The target is an acyl carrier protein from Myxococcaceae, a member of a family of small proteins that hold growing acyl chains during biosynthesis. The site is a largely helical surface that mixes exposed hydrophobic side chains with charged ones, and the binder is a 120-residue nanobody. All structures and binding outcomes here are computed predictions, with nothing measured at the bench.

Target sequence: MISLLASTEGRTSSAYSAEAAQHVGQRSINSVPHVCDIVKLVVKDHSGADFESITPEARLIEDLGMDYLDHIEFIMDLEDTFFIEIPDEEAEKIITVGDACDYVIESLPD

Starting nanobody sequence: EVQLVESGGGLVQPGGSLRLSCTTSTSSFSRAIVGWYRQAPGKQRELVASITNRGKEIYADSMKGRFTISRDNARNTVFLEMNNLTTEDTAVYYCNALRVGRAGSAQEYWGQGTQVTVSS

Computed backbone of the complex, before any changes:
């Protein structure tokens, strides 16, 4: 069973997620939708953007209006929220909302 | 095996309040991010609120000021206090637990849901 985070919400899933014991060989937004849901709320807090514009494809600076300091604060908030490290080299690669979601998901245990 | 049990749902009049509980007997919530989702008939499931293992509270904008999430790690319980309810809050409410920092597979666990109905 593959869980999708994107626009296939609701009608494509059973009432219960059966992923508790699921082995997924690849990490994706769809396997842990709670992660990206939190990331989007953190994006909203640091950008002030409308929640509907906060899609995985949206670019944090160019589309959602973060400046450089907003981005730094966003990265720090993600580290704090999920208890992960995001080195500067990796933070520079987080351009879109989806990039942030992917990084957080990849930083959780496999 | 993690099992989550929601309780506290029911029928309430507009303007009323309910307190939902999410409890597990099989593991500790102390290292989990726990959230409440809801799904109304014909609508997509949506995040209502989350609380991190450190106690940071995260709310969807439409819930701010009306809903309060809290946790009691000693009882392995997370609460959602819902105030000033309207018919638009009618939905099945689900608990979701995300384990953070634990080795092994990235996993979310869902409860069976508890019905909240707001009707005059």
């Amino acid at each position: 069973m593959i869980s999708l985070l994107a626009s296939t919400e609701g009608r494509t899933s059973s009432a219960y997620s059966a992923e508790a014991a699921q082995h997924v060989g690849q990490r994706s937004i769809n396997s842990v939708p709670h992660v990206c849901d939190i990331v989007k709320l953190v994006v909203k807090d640091h950008s002030g953007a409308d929640f509907e514009s906060i899609t995985p494809e949206a670019r944090l600076i160019e589309d959602l209006g973060m400046d450089y300091l907003d981005h730094i604060e966003f990265i720090m908030d993600l580290e704090d929220t999920f208890f992960i490290e995001i080195p500067d080299e990796e933070a520079e690669k987080i351009i879109t909302v989806g990039d942030a979601c992917d990084y957080v998901i990849e930083s959780l245990p496999d | 095996e993690v099992q989550l049990v929601e309780s506290g749902g029911g029928l309430v009049q507009p303007g009323g309040s309910l307190r939902l509980s999410c409890t597990t007997s099989t593991s500790s919530f102390s290292r989990a991010i726990v959230g409440w989702y809801r799904q109304a008939p014909g609508k997509q499931r949506e995040l209502v609120a989350s609380i991190t293992n450190r106690g940071k509270e995260i709310y969807a904008d439409s819930m701010k000021g009306r809903f309060t999430i809290s946790r009691d790690n000693a009882r392995n319980t997370v609460f959602l206090e819902m105030n000033n309810l309207t018919t638009e809050d009618t939905a099945v409410y689900y608990c979701n637990a995300l384990r953070v920092g634990r080795a092994g597979s990235a996993q979310e666990y869902w409860g069976q849901g508890t019905q909240v109905t707001v009707s005059s």

Residues are numbered sequentially along each chain, not by an antibody scheme. In the starting model, the nanobody's framework, CDR2 and CDR3 meet around target His34, while CDR1 and CDR2 cover target Thr81, Phe82 and Phe83. Each trial makes replacements in the nanobody and is compared with the baseline, the best design so far.

The first trial pairs Gly35Val in CDR1 with Arg102Glu in CDR3. Gly35 grazes target His34, and Arg102 has no stable contact. The variant is predicted to perform far worse than the baseline. No reliable pose emerges. Valine may crowd the histidine, or the added negative charge may suit this acidic target poorly.

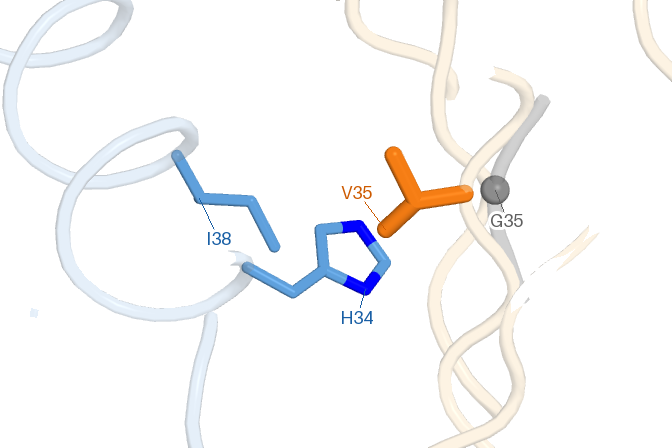
Gly35Val overlaid near target His34 and Ile38, with the old side chain gray, the new one orange and target residues blue. Each close-up shows one of several predicted models, with close polar atoms joined by dashes; the description keeps to bonds found in a majority of the models.

Next come Ile33Pro in CDR1 and Val100Leu in CDR3. Ile33 rests against target Phe82, and Val100 just reaches target Leu108. This variant's predicted affinity is much lower than the baseline's. The model cannot place it confidently. Proline could both remove a hydrophobic contact and distort the backbone, though leucine may contribute.

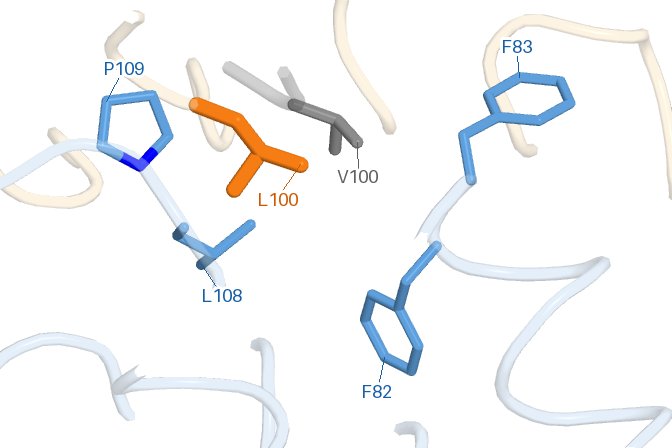
Val100Leu overlaid near target Phe82, Phe83, Leu108 and Pro109.

Ala106Leu and Glu108Lys both alter CDR3. Ala106 brushes target Val32 and Leu108, while Glu108 lies against target Val32, Pro33 and His34 and hydrogen bonds to the His34 backbone. Think of the pair as a large downgrade to predicted binding. The pose becomes uncertain. Lysine cannot accept a hydrogen bond as a carboxylate does, and leucine may be too bulky.

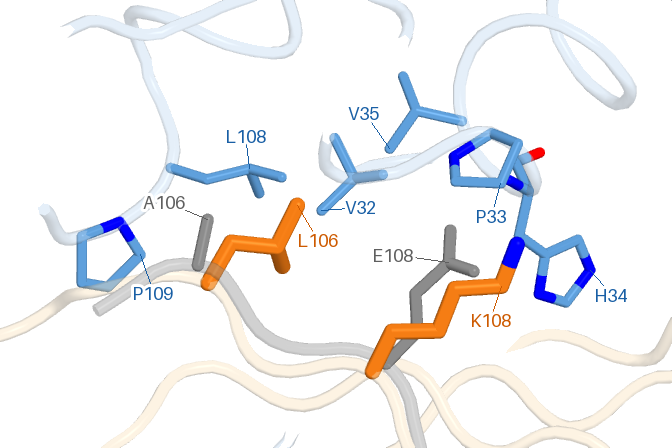
Glu108Lys and Ala106Leu overlaid near target Val32, Pro33, His34 and Leu108.

The following trial combines Ala32Asn, at a CDR1 position without steady contact, with Val100His, where valine only skims target Leu108. If tested, it is expected to come out ahead of the baseline. The pose shifts, and His100 hydrogen bonds to the backbone of target Leu108 while packing along Leu108, Pro109 and Asp110. Nanobody Ser105 gains a hydrogen bond to target Glu106, and Ala106 gains packing and a backbone hydrogen bond with target Ile105, although Glu108 stops packing on target His34. Asn32 still makes no steady contact, so histidine's hold on the target's C-terminal tail is the likelier cause. Both replacements enter the baseline.

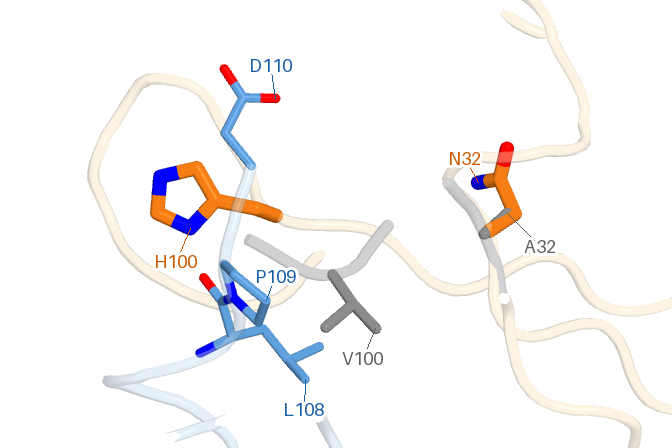
Val100His and Ala32Asn in an overlay showing target Leu108, Pro109 and Asp110.

Gly35Ala adds a methyl group beside target His34, and Arg54Gln changes a CDR2 residue lying against target Phe83. The thing to know about this pair is that it greatly weakens the modelled interaction. Ala35 now presses on His34 and Gln54 keeps the Phe83 contact, but the pose moves and CDR3 loses target Ile105 and Glu106. Even a methyl may be enough to push the nanobody out of position.

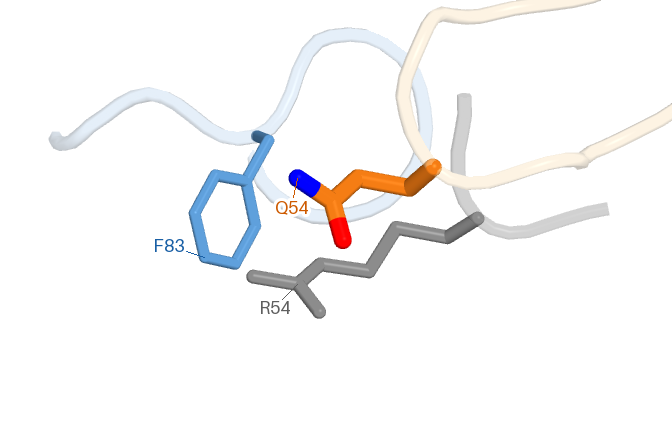
Arg54Gln beside target Phe83.

Ile33Ser changes the side chain covering target Phe82, and Arg99Tyr changes a CDR3 residue at the fringe of target Leu108 and Asp110. Against the target, the variant is computed to do far worse than the baseline. It finds no convincing pose. Serine offers an aromatic ring little to pack against, and tyrosine gives up a positive charge near the acidic tail.

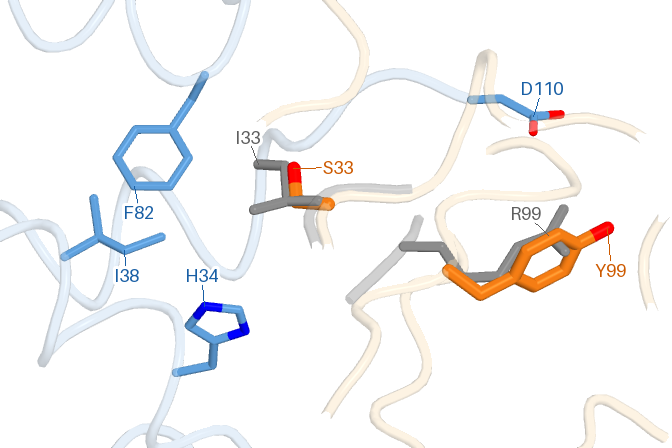
Ile33Ser and Arg99Tyr overlaid near target His34, Ile38, Phe82 and Asp110.

Thr52Ser trims a CDR2 residue that sits against target Thr81, while Gly104Leu enlarges a CDR3 residue grazing target Ile105 and Glu106. Predicted affinity is far below the baseline's. Ser52 scarcely reaches Thr81, Leu104 finds no steady partner, and nanobody Ser105 and Ala106 lose, respectively, the bond to target Glu106 and the packing on target Ile105. The loop may need glycine's flexibility.

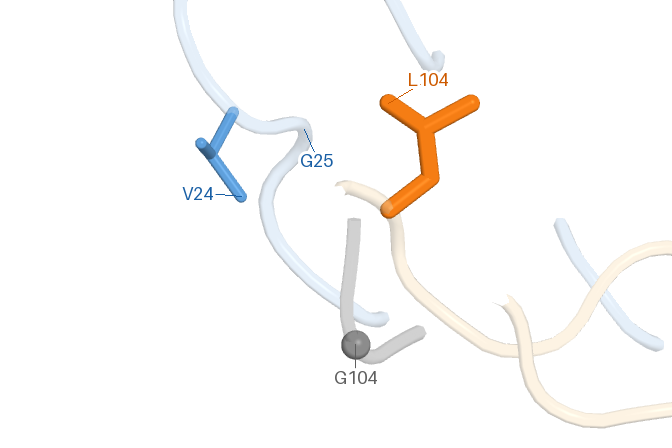
Gly104Leu in an overlay showing target Val24 and Gly25.

Asn53Arg alters a CDR2 residue with no steady contact, and His100Gln alters the residue holding target Leu108, Pro109 and Asp110. Consider this an upgrade to predicted binding. Arg53 hydrogen bonds to the backbone of target Pro109 and Asp110. Gln100 no longer packs on Leu108 but keeps the other contacts, including the hydrogen bond. Nanobody Arg31 and Arg99 also form salt bridges with target Asp110. Surrounding the acidic chain end with positive charges and hydrogen bond donors plausibly explains the gain, though the replacements cannot be credited separately. Both are carried forward.

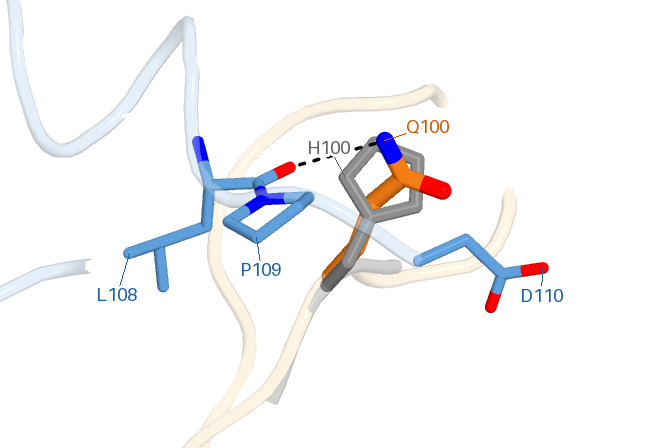
His100Gln beside target Leu108, Pro109 and Asp110.

Arg53Phe and Ala106Tyr introduce aromatic rings. Arg53 binds the target's terminal backbone, and Ala106 nestles against target Val32, Ile105 and Leu108. In a test, this variant would be expected to finish far behind the baseline. No dependable pose is found. Phenylalanine cannot donate arginine's hydrogen bonds, and tyrosine probably overfills alanine's space.

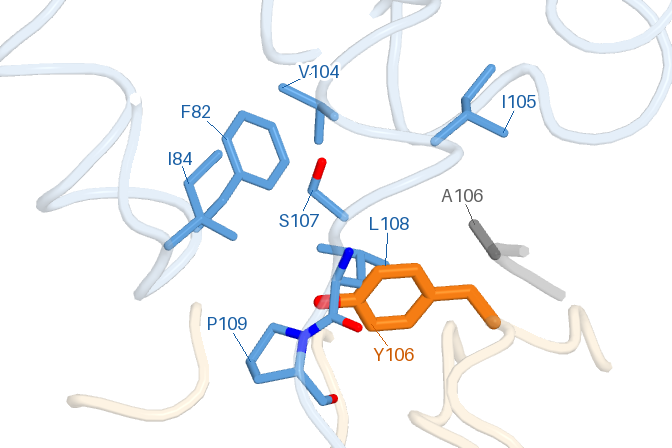
Ala106Tyr overlaid near target Phe82, Ile105, Leu108 and Pro109.

Gln100Leu and Glu108Trp change residues that hydrogen bond to the target backbone, at Leu108 and His34 respectively. Their main predicted effect is a much weaker interaction. The complex is not modelled with confidence. Exposed backbone probably needs polar partners, which these hydrophobic side chains supply poorly.

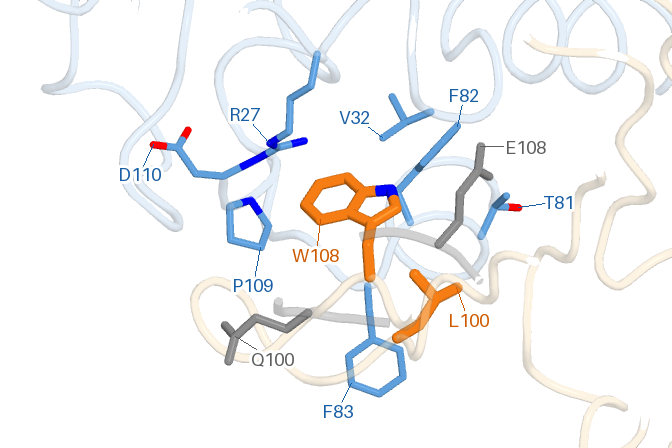
Glu108Trp and Gln100Leu with target Val32, Phe82, Pro109 and Asp110.

Arg31Gly removes the CDR1 side chain paired with target Asp110, and Ala106Gly removes the methyl beside target Val32, Ile105 and Leu108. The variant performs far worse than the baseline in the prediction. Neither glycine keeps a steady contact, the pose shifts, and nanobody Arg53 releases the tail. Lost contacts and looser loops may both matter.

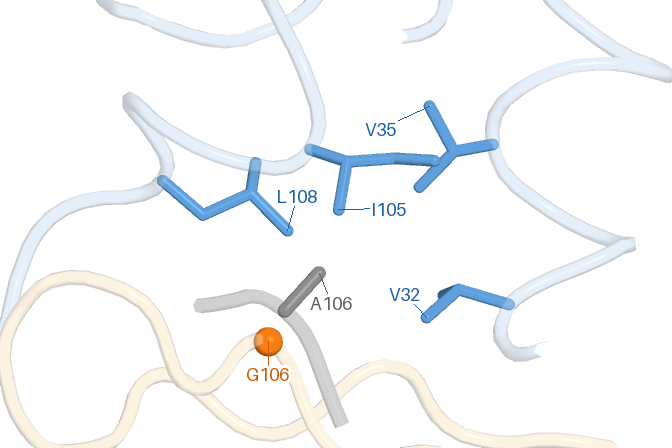
Ala106Gly beside target Val32, Val35, Ile105 and Leu108.

Ser50Asp changes a CDR2 residue that hydrogen bonds to target His34 and touches Ile38, while Arg99Lys changes a salt bridge partner of target Asp110. Computed affinity is much lower than the baseline's. The pose is unresolved. Since lysine preserves the charge, the stronger suspect is an aspartate buried beside hydrophobic Ile38.

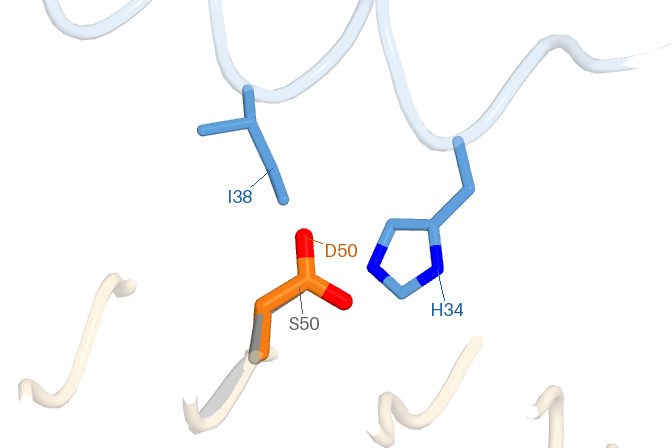
Ser50Asp overlaid near target His34 and Ile38.

Arg99Pro comes with Ala106Leu, at the positions facing target Asp110 and the hydrophobic patch around target Ile105. Regard them as a major downgrade to modelled binding. Neither new residue holds a contact, and in the shifted pose nanobody Arg31 and Arg53 also let go of the tail. Proline removes a charge and may reshape CDR3, while leucine again may not fit.

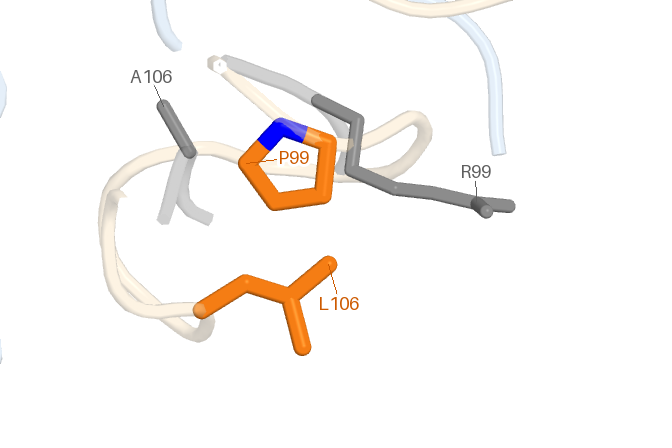
Ala106Leu and Arg99Pro in an overlay, with no target residue close enough to draw.

Thr52Val removes a hydroxyl next to target Thr81, and Gly104Phe adds a ring where glycine skims target Ile105 and Glu106. If tested, the variant is predicted to trail the baseline by a wide margin. Val52 only brushes target Ile38 and Thr81. Phe104 packs on Glu106, but nanobody Arg31 and Arg99 lose their salt bridges to target Asp110. New packing apparently does not make up for a looser hold on the tail.

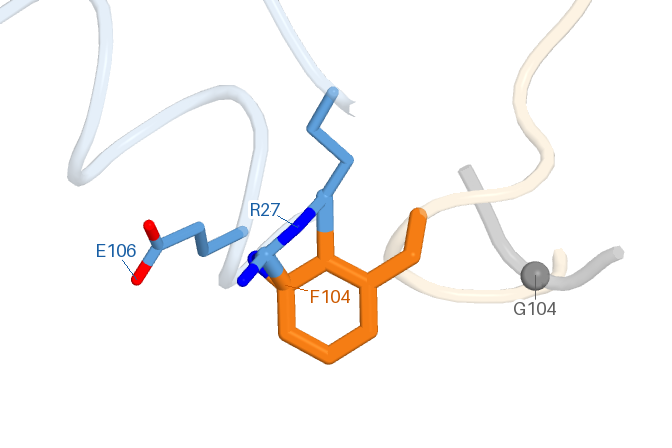
Gly104Phe in an overlay showing target Arg27 and Glu106.

Gln100Tyr enlarges the residue lying along target Leu108 to Asp110, and Ala106Leu enlarges the one against target Ile105. The key prediction is that the interaction weakens sharply. No trustworthy pose results. Every variant carrying Leu106 has fared badly, so tyrosine's own effect remains unclear.

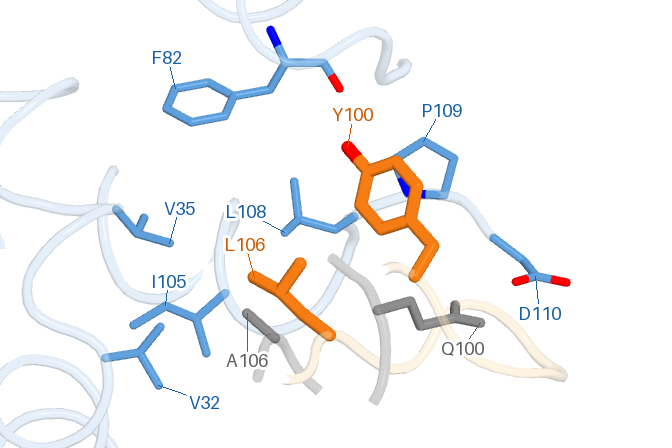
Gln100Tyr and Ala106Leu overlaid near target Val32, Ile105, Leu108 and Asp110.

Ile33Ala shortens the contact with target Phe82, and Leu98Val shortens a CDR3 residue touching target His34, Val35 and Leu108. The variant is modelled as performing far worse than the baseline. Its placement is uncertain. Both side chains remain hydrophobic, which suggests that reach matters too.

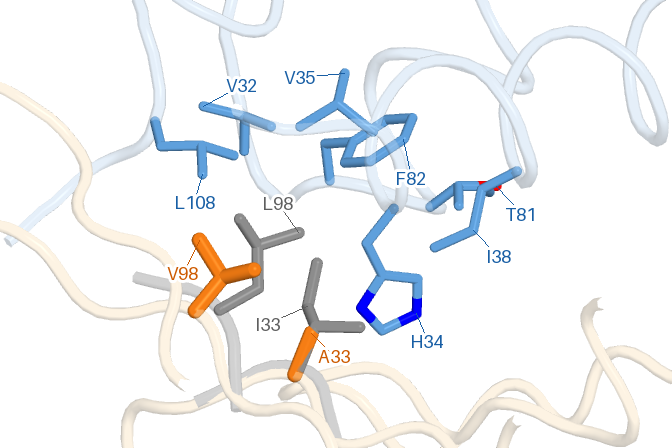
Leu98Val and Ile33Ala overlaid near target His34, Val35, Phe82 and Leu108.

Arg54Gln returns, now with Glu108Asp. In this baseline Arg54 lies on target Phe83 and forms a salt bridge with Asp80, while Glu108 touches target Val32 and Pro33 and bonds to the His34 backbone. Predicted affinity is higher than the baseline's. Gln54 keeps Phe83, and Asp108 keeps Val32 and the hydrogen bond, but the Asp80 and Pro33 contacts go. The contacts do not explain the gain. The result does make Gly35Ala the likelier culprit in the earlier pairing with Arg54Gln. Both replacements join the baseline.

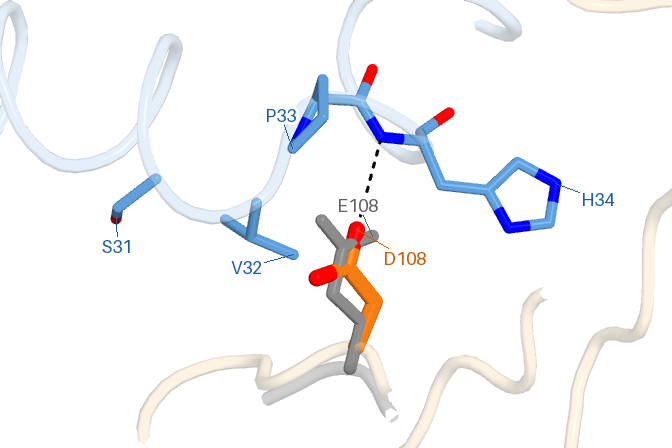
Glu108Asp beside target Ser31, Val32, Pro33 and His34.

Arg53Lys changes the donor to the backbone of target Pro109 and Asp110, and Leu98Thr changes the residue packed against target His34, Val35 and Leu108. Think of this as a downgrade to expected binding. Lys53 preserves the backbone bonds, while Thr98 trades its packing for a hydrogen bond to His34. Nanobody Gln100 loses its bond to target Leu108, and Ala106 its packing there. Leucine probably supports these neighboring contacts better than threonine can.

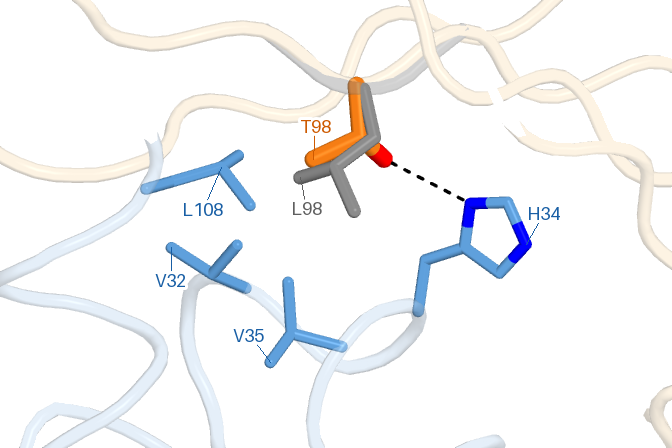
Leu98Thr in an overlay showing target Val32, His34, Val35 and Leu108.

Gly35Gln and Tyr59Asn, in CDR1 and CDR2, change residues that lightly touch target His34 and Leu41, respectively. On testing, the variant would be expected to fall far behind the baseline. It has no credible pose. As with valine and alanine, there may be no room for a side chain at position 35, although losing the tyrosine could also matter.

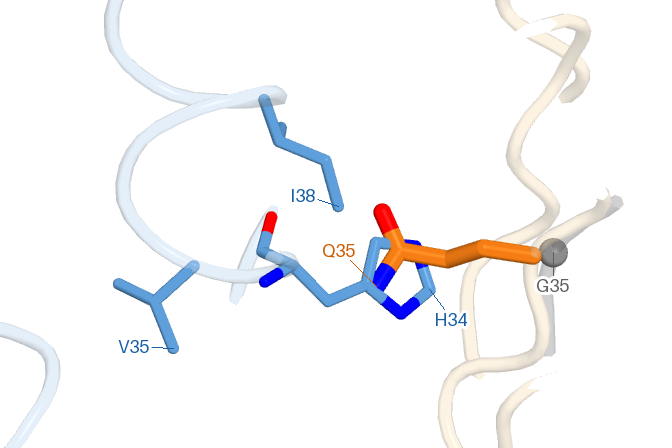
Gly35Gln overlaid near target His34, Val35 and Ile38.

The best design overall carries Ala32Asn, Asn53Arg, Arg54Gln, Val100Gln and Glu108Asp. It is predicted to bind far better than the starting nanobody, with a confidently modelled interface.

Final nanobody sequence: EVQLVESGGGLVQPGGSLRLSCTTSTSSFSRNIVGWYRQAPGKQRELVASITRQGKEIYADSMKGRFTISRDNARNTVFLEMNNLTTEDTAVYYCNALRQGRAGSAQDYWGQGTQVTVSS

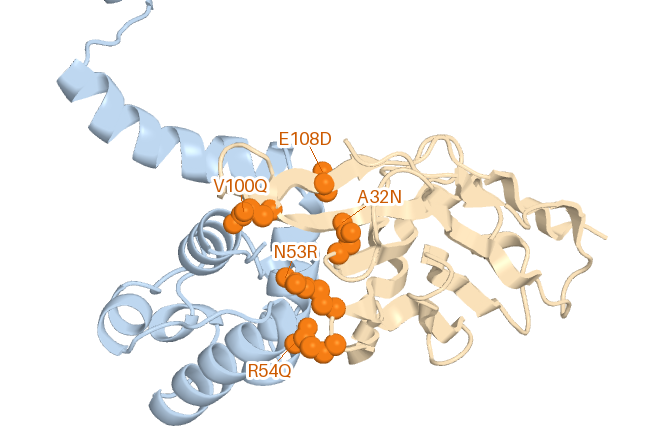
The final complex, with the target pale blue, the nanobody pale orange and side chains that differ from the start as orange spheres.

The predictions favor a binder that fits closely around target His34 and also holds the C-terminal tail. Around His34, they favor hydrogen bonding from nanobody Tyr37, Ser50, Asn96 and an acidic residue at 108, with glycine leaving room at 35. At the tail, they favor arginines at nanobody positions 31, 53 and 99 around target Asp110, and glutamine or histidine at 100 for the backbone of target Leu108.

The preferred hydrophobic contacts are closely sized: nanobody Ile33 on target Phe82, Leu98 on target Val35 and Leu108, and Ala106 on target Ile105. Nanobody Thr52 on target Thr81 completes the surface, along with the untested salt bridges from Lys56 to target Asp77 and from Asp61 to target Lys44.

Because every replacement came in a pair, the cautions are inferences. The predictions argue against adding side chains at nanobody Gly35 or Gly104, resizing Ala106, shrinking Ile33 or Leu98, burying a charge at 50, and putting hydrophobic groups where the target offers backbone hydrogen bonds or negative charge.